# Nanobody variants against a LysR family transcriptional regulator

The target is a LysR family transcriptional regulator from Bacillota.

Target sequence: MELRQLSYFTTIVNEGNISQAAKKLNISQPPLSHQMKLLEAELGVTLFERGSRHIRLTPAGKTFYDRALAILDLSQTARTELTAQKQEIQGVVRLGIISSAVDL

Starting nanobody, numbered sequentially along the chain: QVQLVESGGGLVQAGGSLRLSCAASGSVSSIIVEGWYRQAPGKERELVAAILSEDGFTYYADSVKGRFTISRDNAKNTVYLQMNSLKPEDTAVYYCAALVKGRKSAYWGQGTQVTVSS

A model of the two together, with the target as the first chain:
């Protein structure tokens, strides 16, 4: 499973429309749809209700959305902390609160 | 508020196995997700596995899927990474990380070296 697949899934849900999600992700709709089929196959569940005019999540899809957000948040927070810590180290003098790292 | 201590790293031959441990202490009930990162020399850190506290759902990067298993012992507040069929490309410093509810930054361990010889 790739973090990209989780990001694609959450973007589709947030936009409510695959076409709008594809535009936001700057890719075409066929590869986006393909990646969602691969994700569903890996999870062994259906994430989207079939036959809906709008994007609607199955119960498994709602559960997986929360899981995907948690995993993506962990990934994003690690990247953000490394950037903030690098900026602090490069500063000559810093008064006040610095960006939190584990050690502070 | 949360401290993470890794153990179990070392030198192993290709094809071998290691089990990493990440013992958590402090405000452990607030942890929502824990993960293992690795960083090889000259590479960025990559998330290789994660486990959610609420329901035990696991994430694996494709590079380790089928070889690595993440698990949690709630009684010991310890997360394990069982690493099987190790390859030289698995050589890295392995870091445990945890997110807690309401906090935007992760807690990190100091890292443990894993070296896989050919």
């Amino acid at each position: 499973m790739e973090l990209r697949q989780l990001s694609y899934f959450t973007t589709i849900v947030n936009e409510g429309n695959i076409s709008q999600a594809a535009k936001k992700l700057n890719i075409s709709q066929p590869p986006l749809s393909h990646q969602m089929k691969l994700l569903e196959a890996e999870l062994g569940v259906t994430l989207f209700e079939r036959g809906s005019r709008h994007i609607r999540l199955t119960p498994a899809g709602k559960t997986f959305y929360d899981r995907a957000l948690a995993i993506l948040d962990l990934s994003q927070t690690a990247r953000t902390e490394l950037t903030a810590q690098k900026q602090e180290i490069q500063g000559v003098v810093r008064l006040g609160i610095i960006s939190s790292a584990v050690d502070l | 508020q949360v401290q993470l201590v890794e153990s179990g790293g070392g030198l192993v031959q290709a094809g071998g196995s290691l089990r990493l441990s990440c013992a958590a202490s402090g405000s452990v009930s607030s942890i929502i997700v824990e993960g293992w990162y690795r960083q090889a020399p000259g590479k960025e850190r990559e998330l290789v596995a994660a486990i959610l506290s609420e329901d035990g759902f696991t994430y694996y990067a494709d590079s380790v899927k089928g070889r690595f298993t993440i698990s949690r012992d709630n009684a010991k507040n310890t997360v394990y990474l069982q690493m099987n069929s190790l390859k030289p490309e698995d050589t890295a410093v392995y870091y445990c990380a945890a997110l807690v509810k309401g906090r935007k930054s992760a807690y990190w361990g100091q890292g443990t070296q894993v070296t896989v010889s050919s």

All structures and effects on binding described here are computed predictions, not measurements.

## L52F

L52, in the binder's CDR2, rests against R67, A70 and I71 on a target helix. Carrying L52F, the binder is predicted to bind far more weakly than the parent sequence.

F52 reaches the same residues, but binder F57 loses target I71, and binder L99 loses target D73 and T77. The larger, rigid ring probably keeps other parts of the binder from settling against the helix.

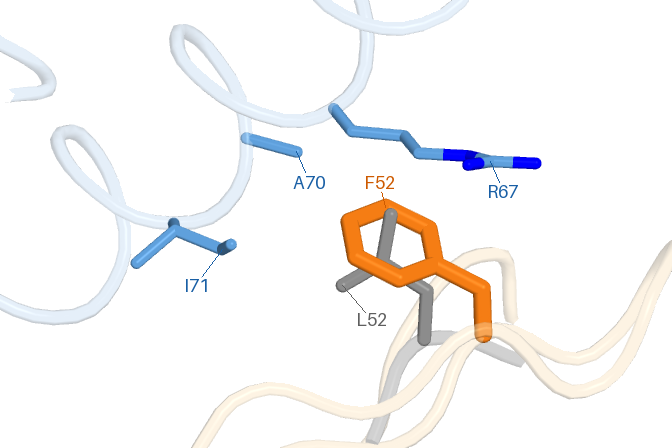
L52F, with the old side chain in gray, the new one in orange and target R67, A70 and I71 in blue. In every panel, a dashed line is a polar contact in that particular model; the text follows the consensus of the predictions, so the two can differ.

## D55S

D55, in CDR2, forms a salt bridge with target R67. Predicted binding by the D55S variant trails that of the parent sequence by a wide margin.

Serine is short and neutral, and only grazes R67. Losing the charge pair is the likely cost.

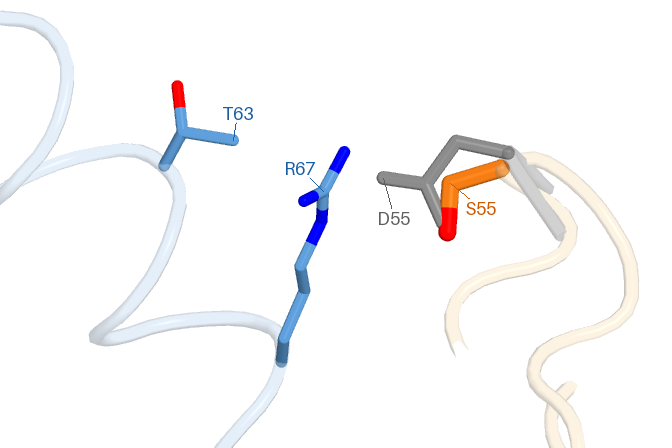
D55S beside target T63 and R67.

## A50L+S105N

A50 in CDR2 lightly brushes target L74, and S105 in CDR3 just reaches target T77 and E81. A50L+S105N pushes modelled binding sharply downward.

The variant cannot be placed reliably on the target, so its contacts are unknown. Leucine may crowd the space near L74, but the effects of the two changes cannot be separated.

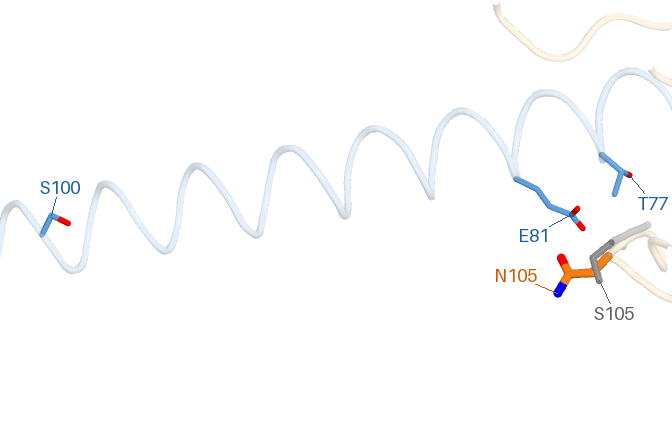
S105N with target T77, E81 and S100.

## Y59S+Y107K

Y59 in CDR2 lies against target M1, L3, L6 and I71 and hydrogen bonds to the M1 backbone. Y107 in CDR3 makes no lasting contact. The predicted outcome of Y59S+Y107K is a large loss of affinity.

S59 keeps the hydrogen bond but packs only against L3 and I71. Binder D62 loses target M1 and binder L52 loses target A70, while new contacts from binder L47 and A50 fail to compensate. Removing the ring from a hydrophobic patch is a plausible cause, although Y107K may contribute.

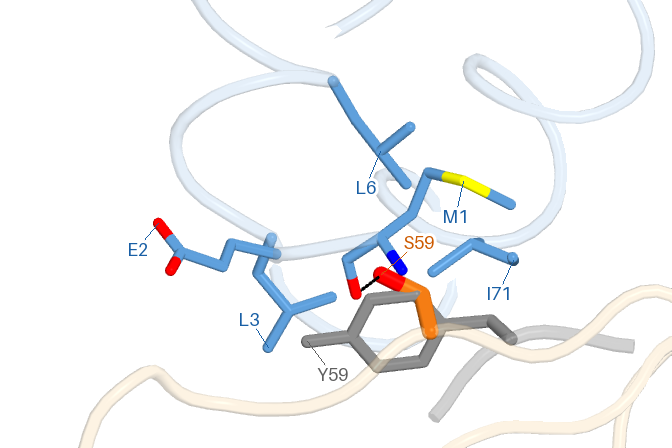
Y59S among target M1, L3, L6 and I71.

## F57E+R103G

F57 in CDR2 nestles among target L43, F64, R67 and I71, while R103 in CDR3 has no regular partner. With F57E+R103G, the direction of computed binding is steeply downward.

No dependable bound arrangement emerges. A carboxylate would be costly to bury in this mostly nonpolar site, even near R67, and glycine may also loosen CDR3. Either change could contribute.

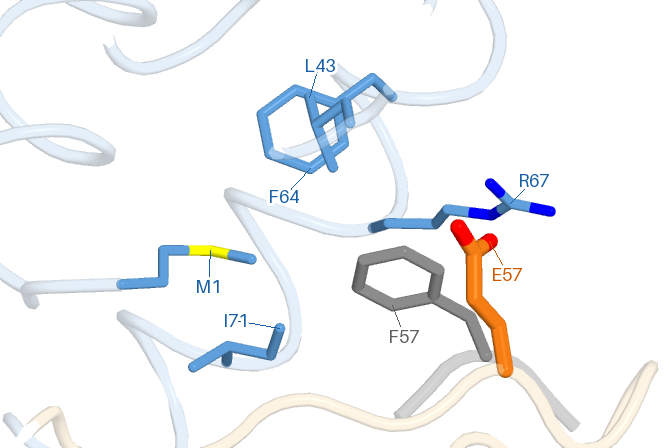
F57E, laid onto the pose of the parent sequence, with target L43, F64, R67 and I71.

## L52Y+Y107H

Binder L52 touches target R67, A70 and I71, whereas binder Y107 has no stable contact. With L52Y+Y107H, the binder is expected to bind the target much less readily.

Y52 retains R67 and A70 but loses I71, and binder L99 loses target T77. H107 finds no partner. The lost contacts suggest a poor fit for tyrosine, though this pair alone cannot establish that.

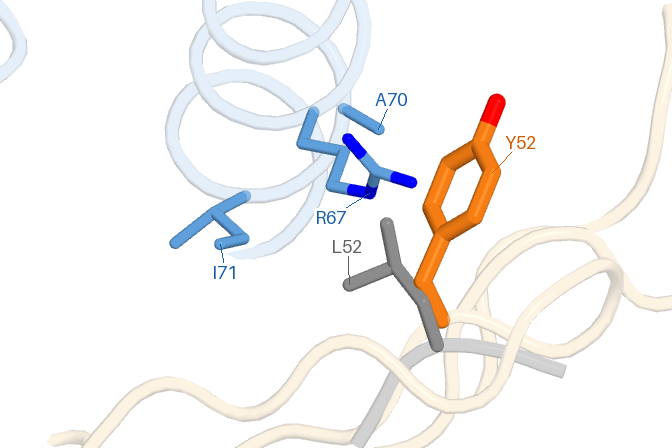
L52Y from the L52Y+Y107H variant, with target R67, A70 and I71.

## L52Y

This variant changes only binder L52, the leucine facing target R67, A70 and I71. Carrying L52Y, the binder is severely impaired in predicted binding relative to the parent sequence.

Again Y52 misses I71 and binder L99 loses target T77, although binder W108 gains packing against target E81. The tyrosine is therefore enough to cause a large loss without Y107H. A flat ring apparently fits this helix surface less well than branched leucine.

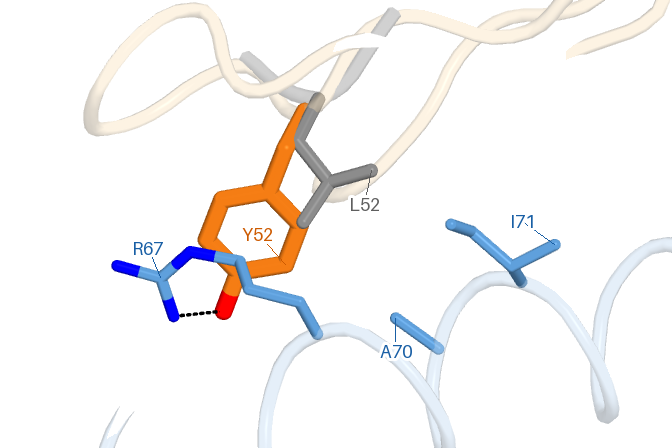
L52Y alone, with target R67, A70 and I71.

## E54S

E54 sits in CDR2 without a persistent target contact. Predicted binding by the E54S variant surpasses that of the parent sequence, and the change is carried forward.

S54 has no persistent contact either, so the contacts do not explain the gain. An effect on loop shape or local charge is possible.

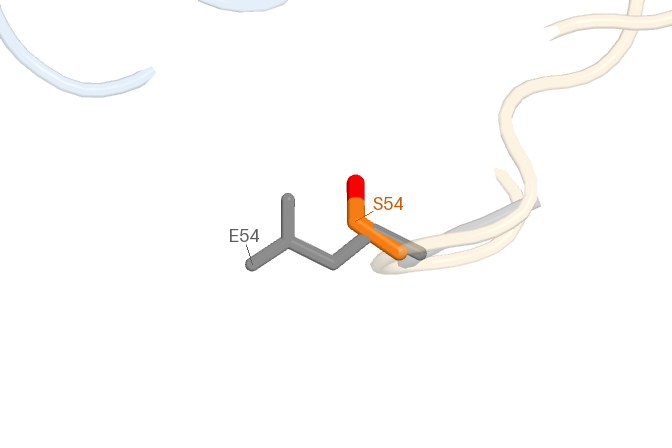
E54S, with no target residue close enough to be drawn.

## F57S

In the new parent sequence, binder F57 leans on target F64, R67 and I71. F57S drives computed binding far downward.

The variant has no trustworthy placement on the target. Serine adds no charge, so the loss of the large hydrophobic ring seems sufficient to undermine the interface.

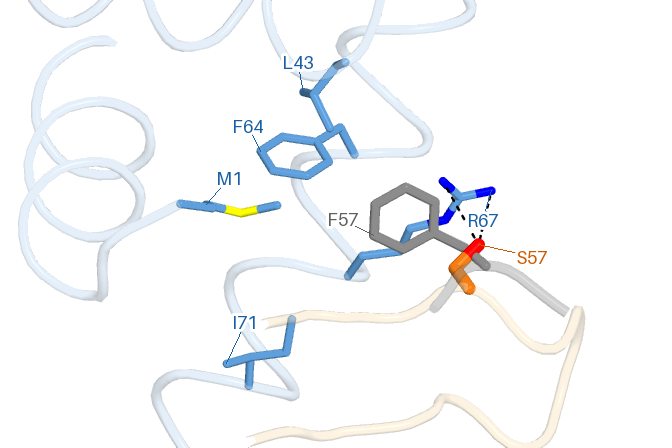
F57S with target L43, F64, R67 and I71.

## I32K+V33I

In CDR1, I32 has no consistent partner, and V33 touches target A70 and L74. The predicted outcome of I32K+V33I is a gain of affinity, and both changes join E54S in the parent sequence.

K32 forms a salt bridge with target D73. I33 keeps the valine's contacts and, being one carbon larger, also reaches target I71. Both the charge pair and the fuller packing could help, but neither is tested alone.

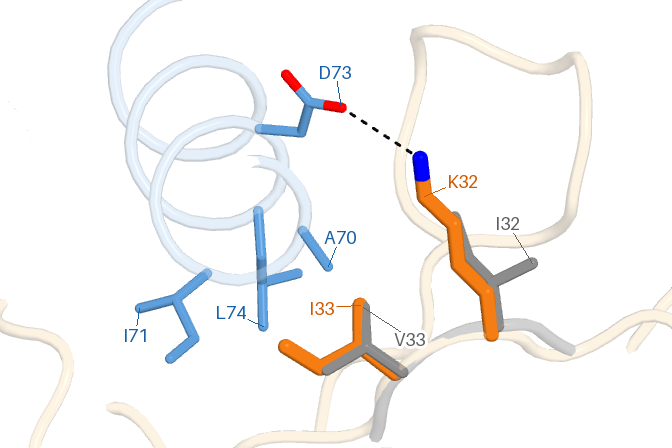
I32K+V33I with target A70, I71, D73 and L74.

## D55P

Binder D55 still pairs with the positive charge of target R67. For D55P, modelled binding heads strongly downward.

P55 makes only glancing contact with R67, and binder F57 loses target L43. Proline may distort the loop, but the simplest explanation, shared with D55S, is the missing salt bridge.

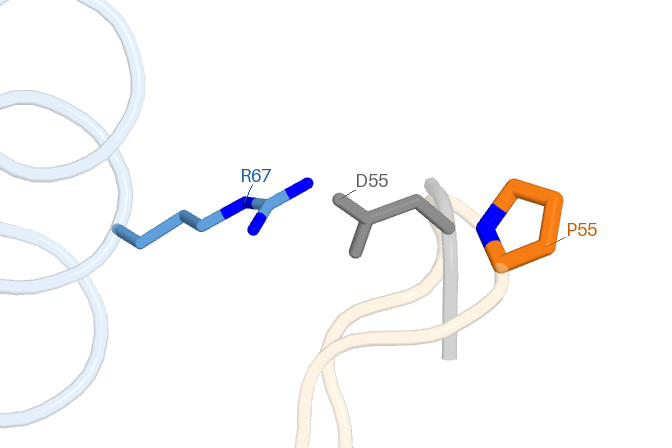
D55P beside target R67.

## F57Y+A106S

Binder F57 contacts target L43, F64, R67 and I71, and the backbone of A106 in CDR3 hydrogen bonds to target E81. With F57Y+A106S, the binder is expected to bind about as before, so the parent sequence stays.

Y57 keeps all of the phenylalanine's partners except L43. S106 touches target T77, but the bond to E81 is gone. Keeping an aromatic ring at 57 probably preserves the essential packing, although the two changes could also offset each other.

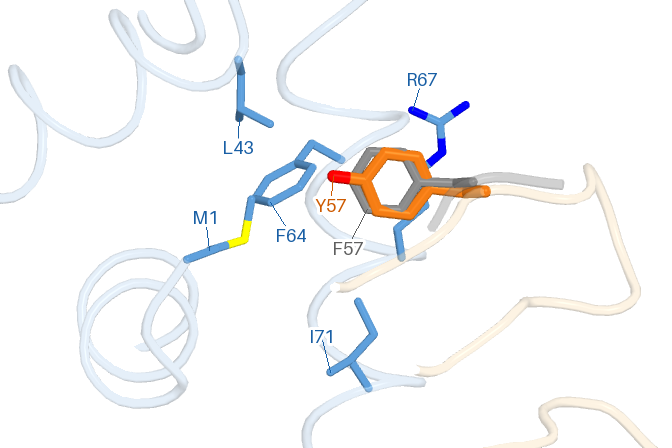
F57Y among target L43, F64, R67 and I71.

## Y59D

Binder Y59 now covers target M1, L3 and I71. Carrying Y59D, the binder is predicted to be much weaker than the parent sequence.

D59 touches M1 and I71 and hydrogen bonds to the M1 backbone, but loses L3. Binder F57 gains contact with M1, while binder D62 loses its hydrogen bond there. A small charged group seems a poor substitute for a ring on this nonpolar patch.

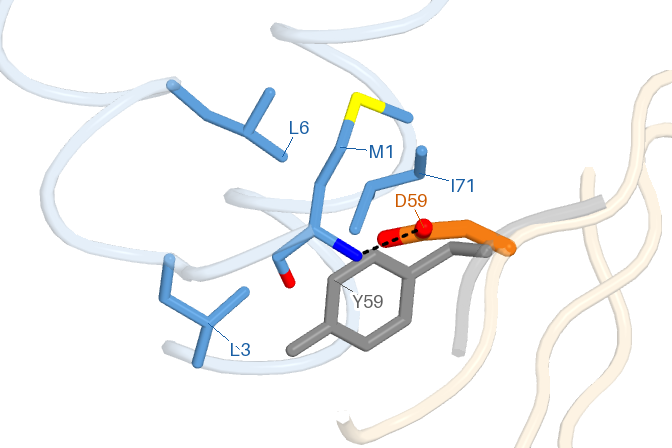
Y59D with target M1, L3, L6 and I71.

## Y59V

Valine replaces binder Y59, whose ring lies against target M1, L3 and I71. Computed binding by the Y59V variant falls far behind that of the parent sequence.

The bound position is too uncertain to assign contacts. Taken with the serine and aspartate variants, this suggests that the site needs tyrosine's reach and broad surface, and that hydrophobicity alone is insufficient.

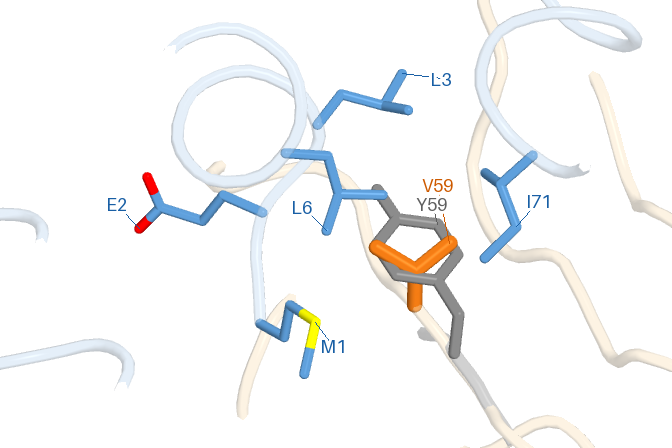
Y59V with target M1, E2, L3, L6 and I71.

## S105H

Binder S105 only skims target T77 and E81. S105H moves predicted binding essentially nowhere and is not kept.

H105 skims the same residues. This position seems peripheral enough to accept a larger side chain without benefiting from it.

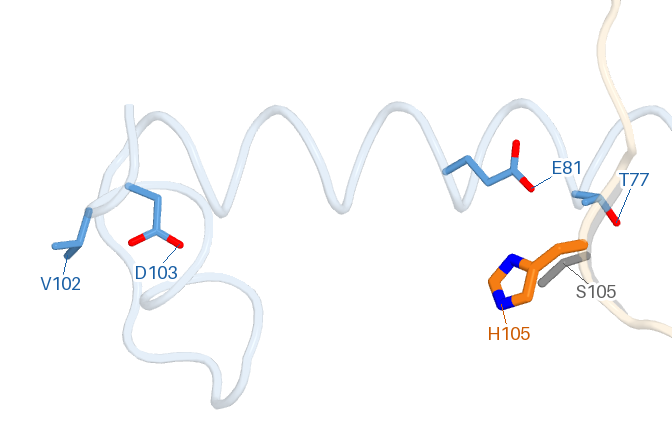
S105H near target T77 and E81.

## I33L

Binder I33 fits against target A70, I71 and L74. The predicted outcome of I33L is a large drop in affinity.

L33 keeps A70 and L74 but loses I71, and binder L52 loses target A70. Leucine and isoleucine are the same size, so shape is the likely cause. Branching next to the backbone, as in isoleucine and the original valine, may suit this space better.

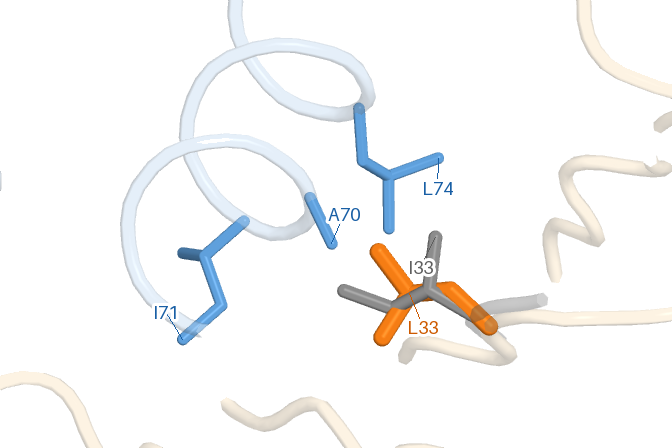
I33L against target A70, I71 and L74.

## A106L

Binder A106 engages target E81 through a backbone hydrogen bond. With A106L, the direction of modelled binding is upward, and the change enters the parent sequence.

L106 keeps that bond and adds packing against target L74, T77, A78 and E81. Binder K32 also gains target A70, while binder K104 loses its backbone bond to T77. Leucine probably covers helix surface that alanine cannot reach, outweighing the lost bond.

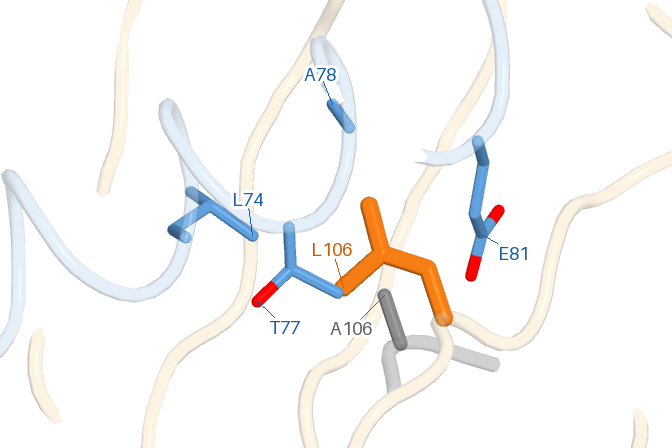
A106L with target L74, T77, A78 and E81.

## L52W

Binder L52 continues to sit against target R67, A70 and I71. With L52W, the binder is expected to bind far less readily, and the parent sequence is retained.

W52 holds R67 and I71 but loses A70. Binder K32 and I33 also lose A70, and the salt bridge from K32 to target D73 breaks. As with phenylalanine and tyrosine, excess bulk appears to disturb contacts beyond the changed residue.

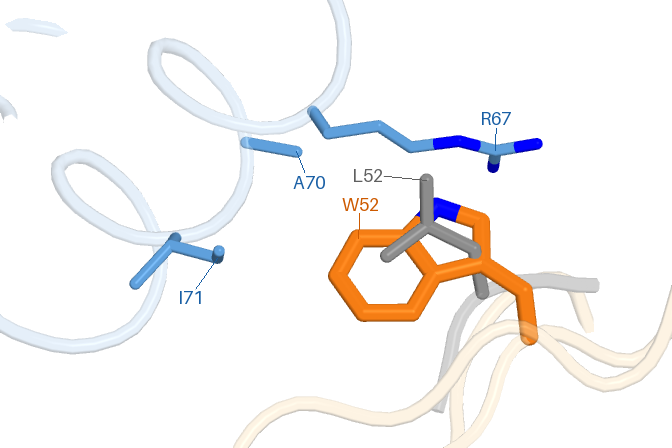
L52W with target R67, A70 and I71.

## I32K+V33I+E54S+A106L

The best design overall combines these four changes. It is predicted to bind far better than the starting nanobody, and its interface is modelled with confidence.

Final sequence: QVQLVESGGGLVQAGGSLRLSCAASGSVSSIKIEGWYRQAPGKERELVAAILSSDGFTYYADSVKGRFTISRDNAKNTVYLQMNSLKPEDTAVYYCAALVKGRKSLYWGQGTQVTVSS

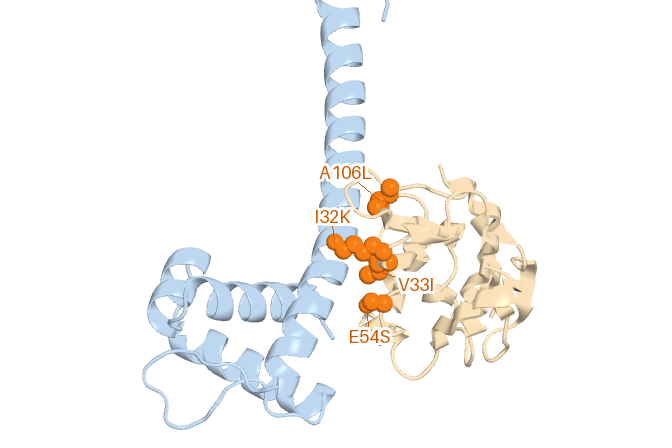
The whole final complex, with the target in pale blue, the binder in pale orange and the side chains that differ from the start as orange spheres.

## What this target wants from a binder

The predictions favor closely fitted aliphatic side chains along the target helix from R67 to E81: isoleucine at binder position 33 and leucine at 52 and 106. They favor aromatic rings at binder 57, facing target F64, R67 and I71, and at binder 59, facing target M1, L3 and I71. Beside this hydrophobic core, they favor aspartate at binder 55 opposite target R67. Lysine at binder 32 pairs with target D73, though its benefit is seen only together with V33I.

Serine is preferred to glutamate at binder 54 for reasons the contacts leave open, and 105 tolerates histidine. Binder Y37, D62, K65, L99 and W108 also contact the target in the models, but their importance is untested.

The predictions argue against aromatic bulk at binder 52, leucine at 33, small or acidic replacements for the rings at 57 and 59, and removal of the negative charge at 55.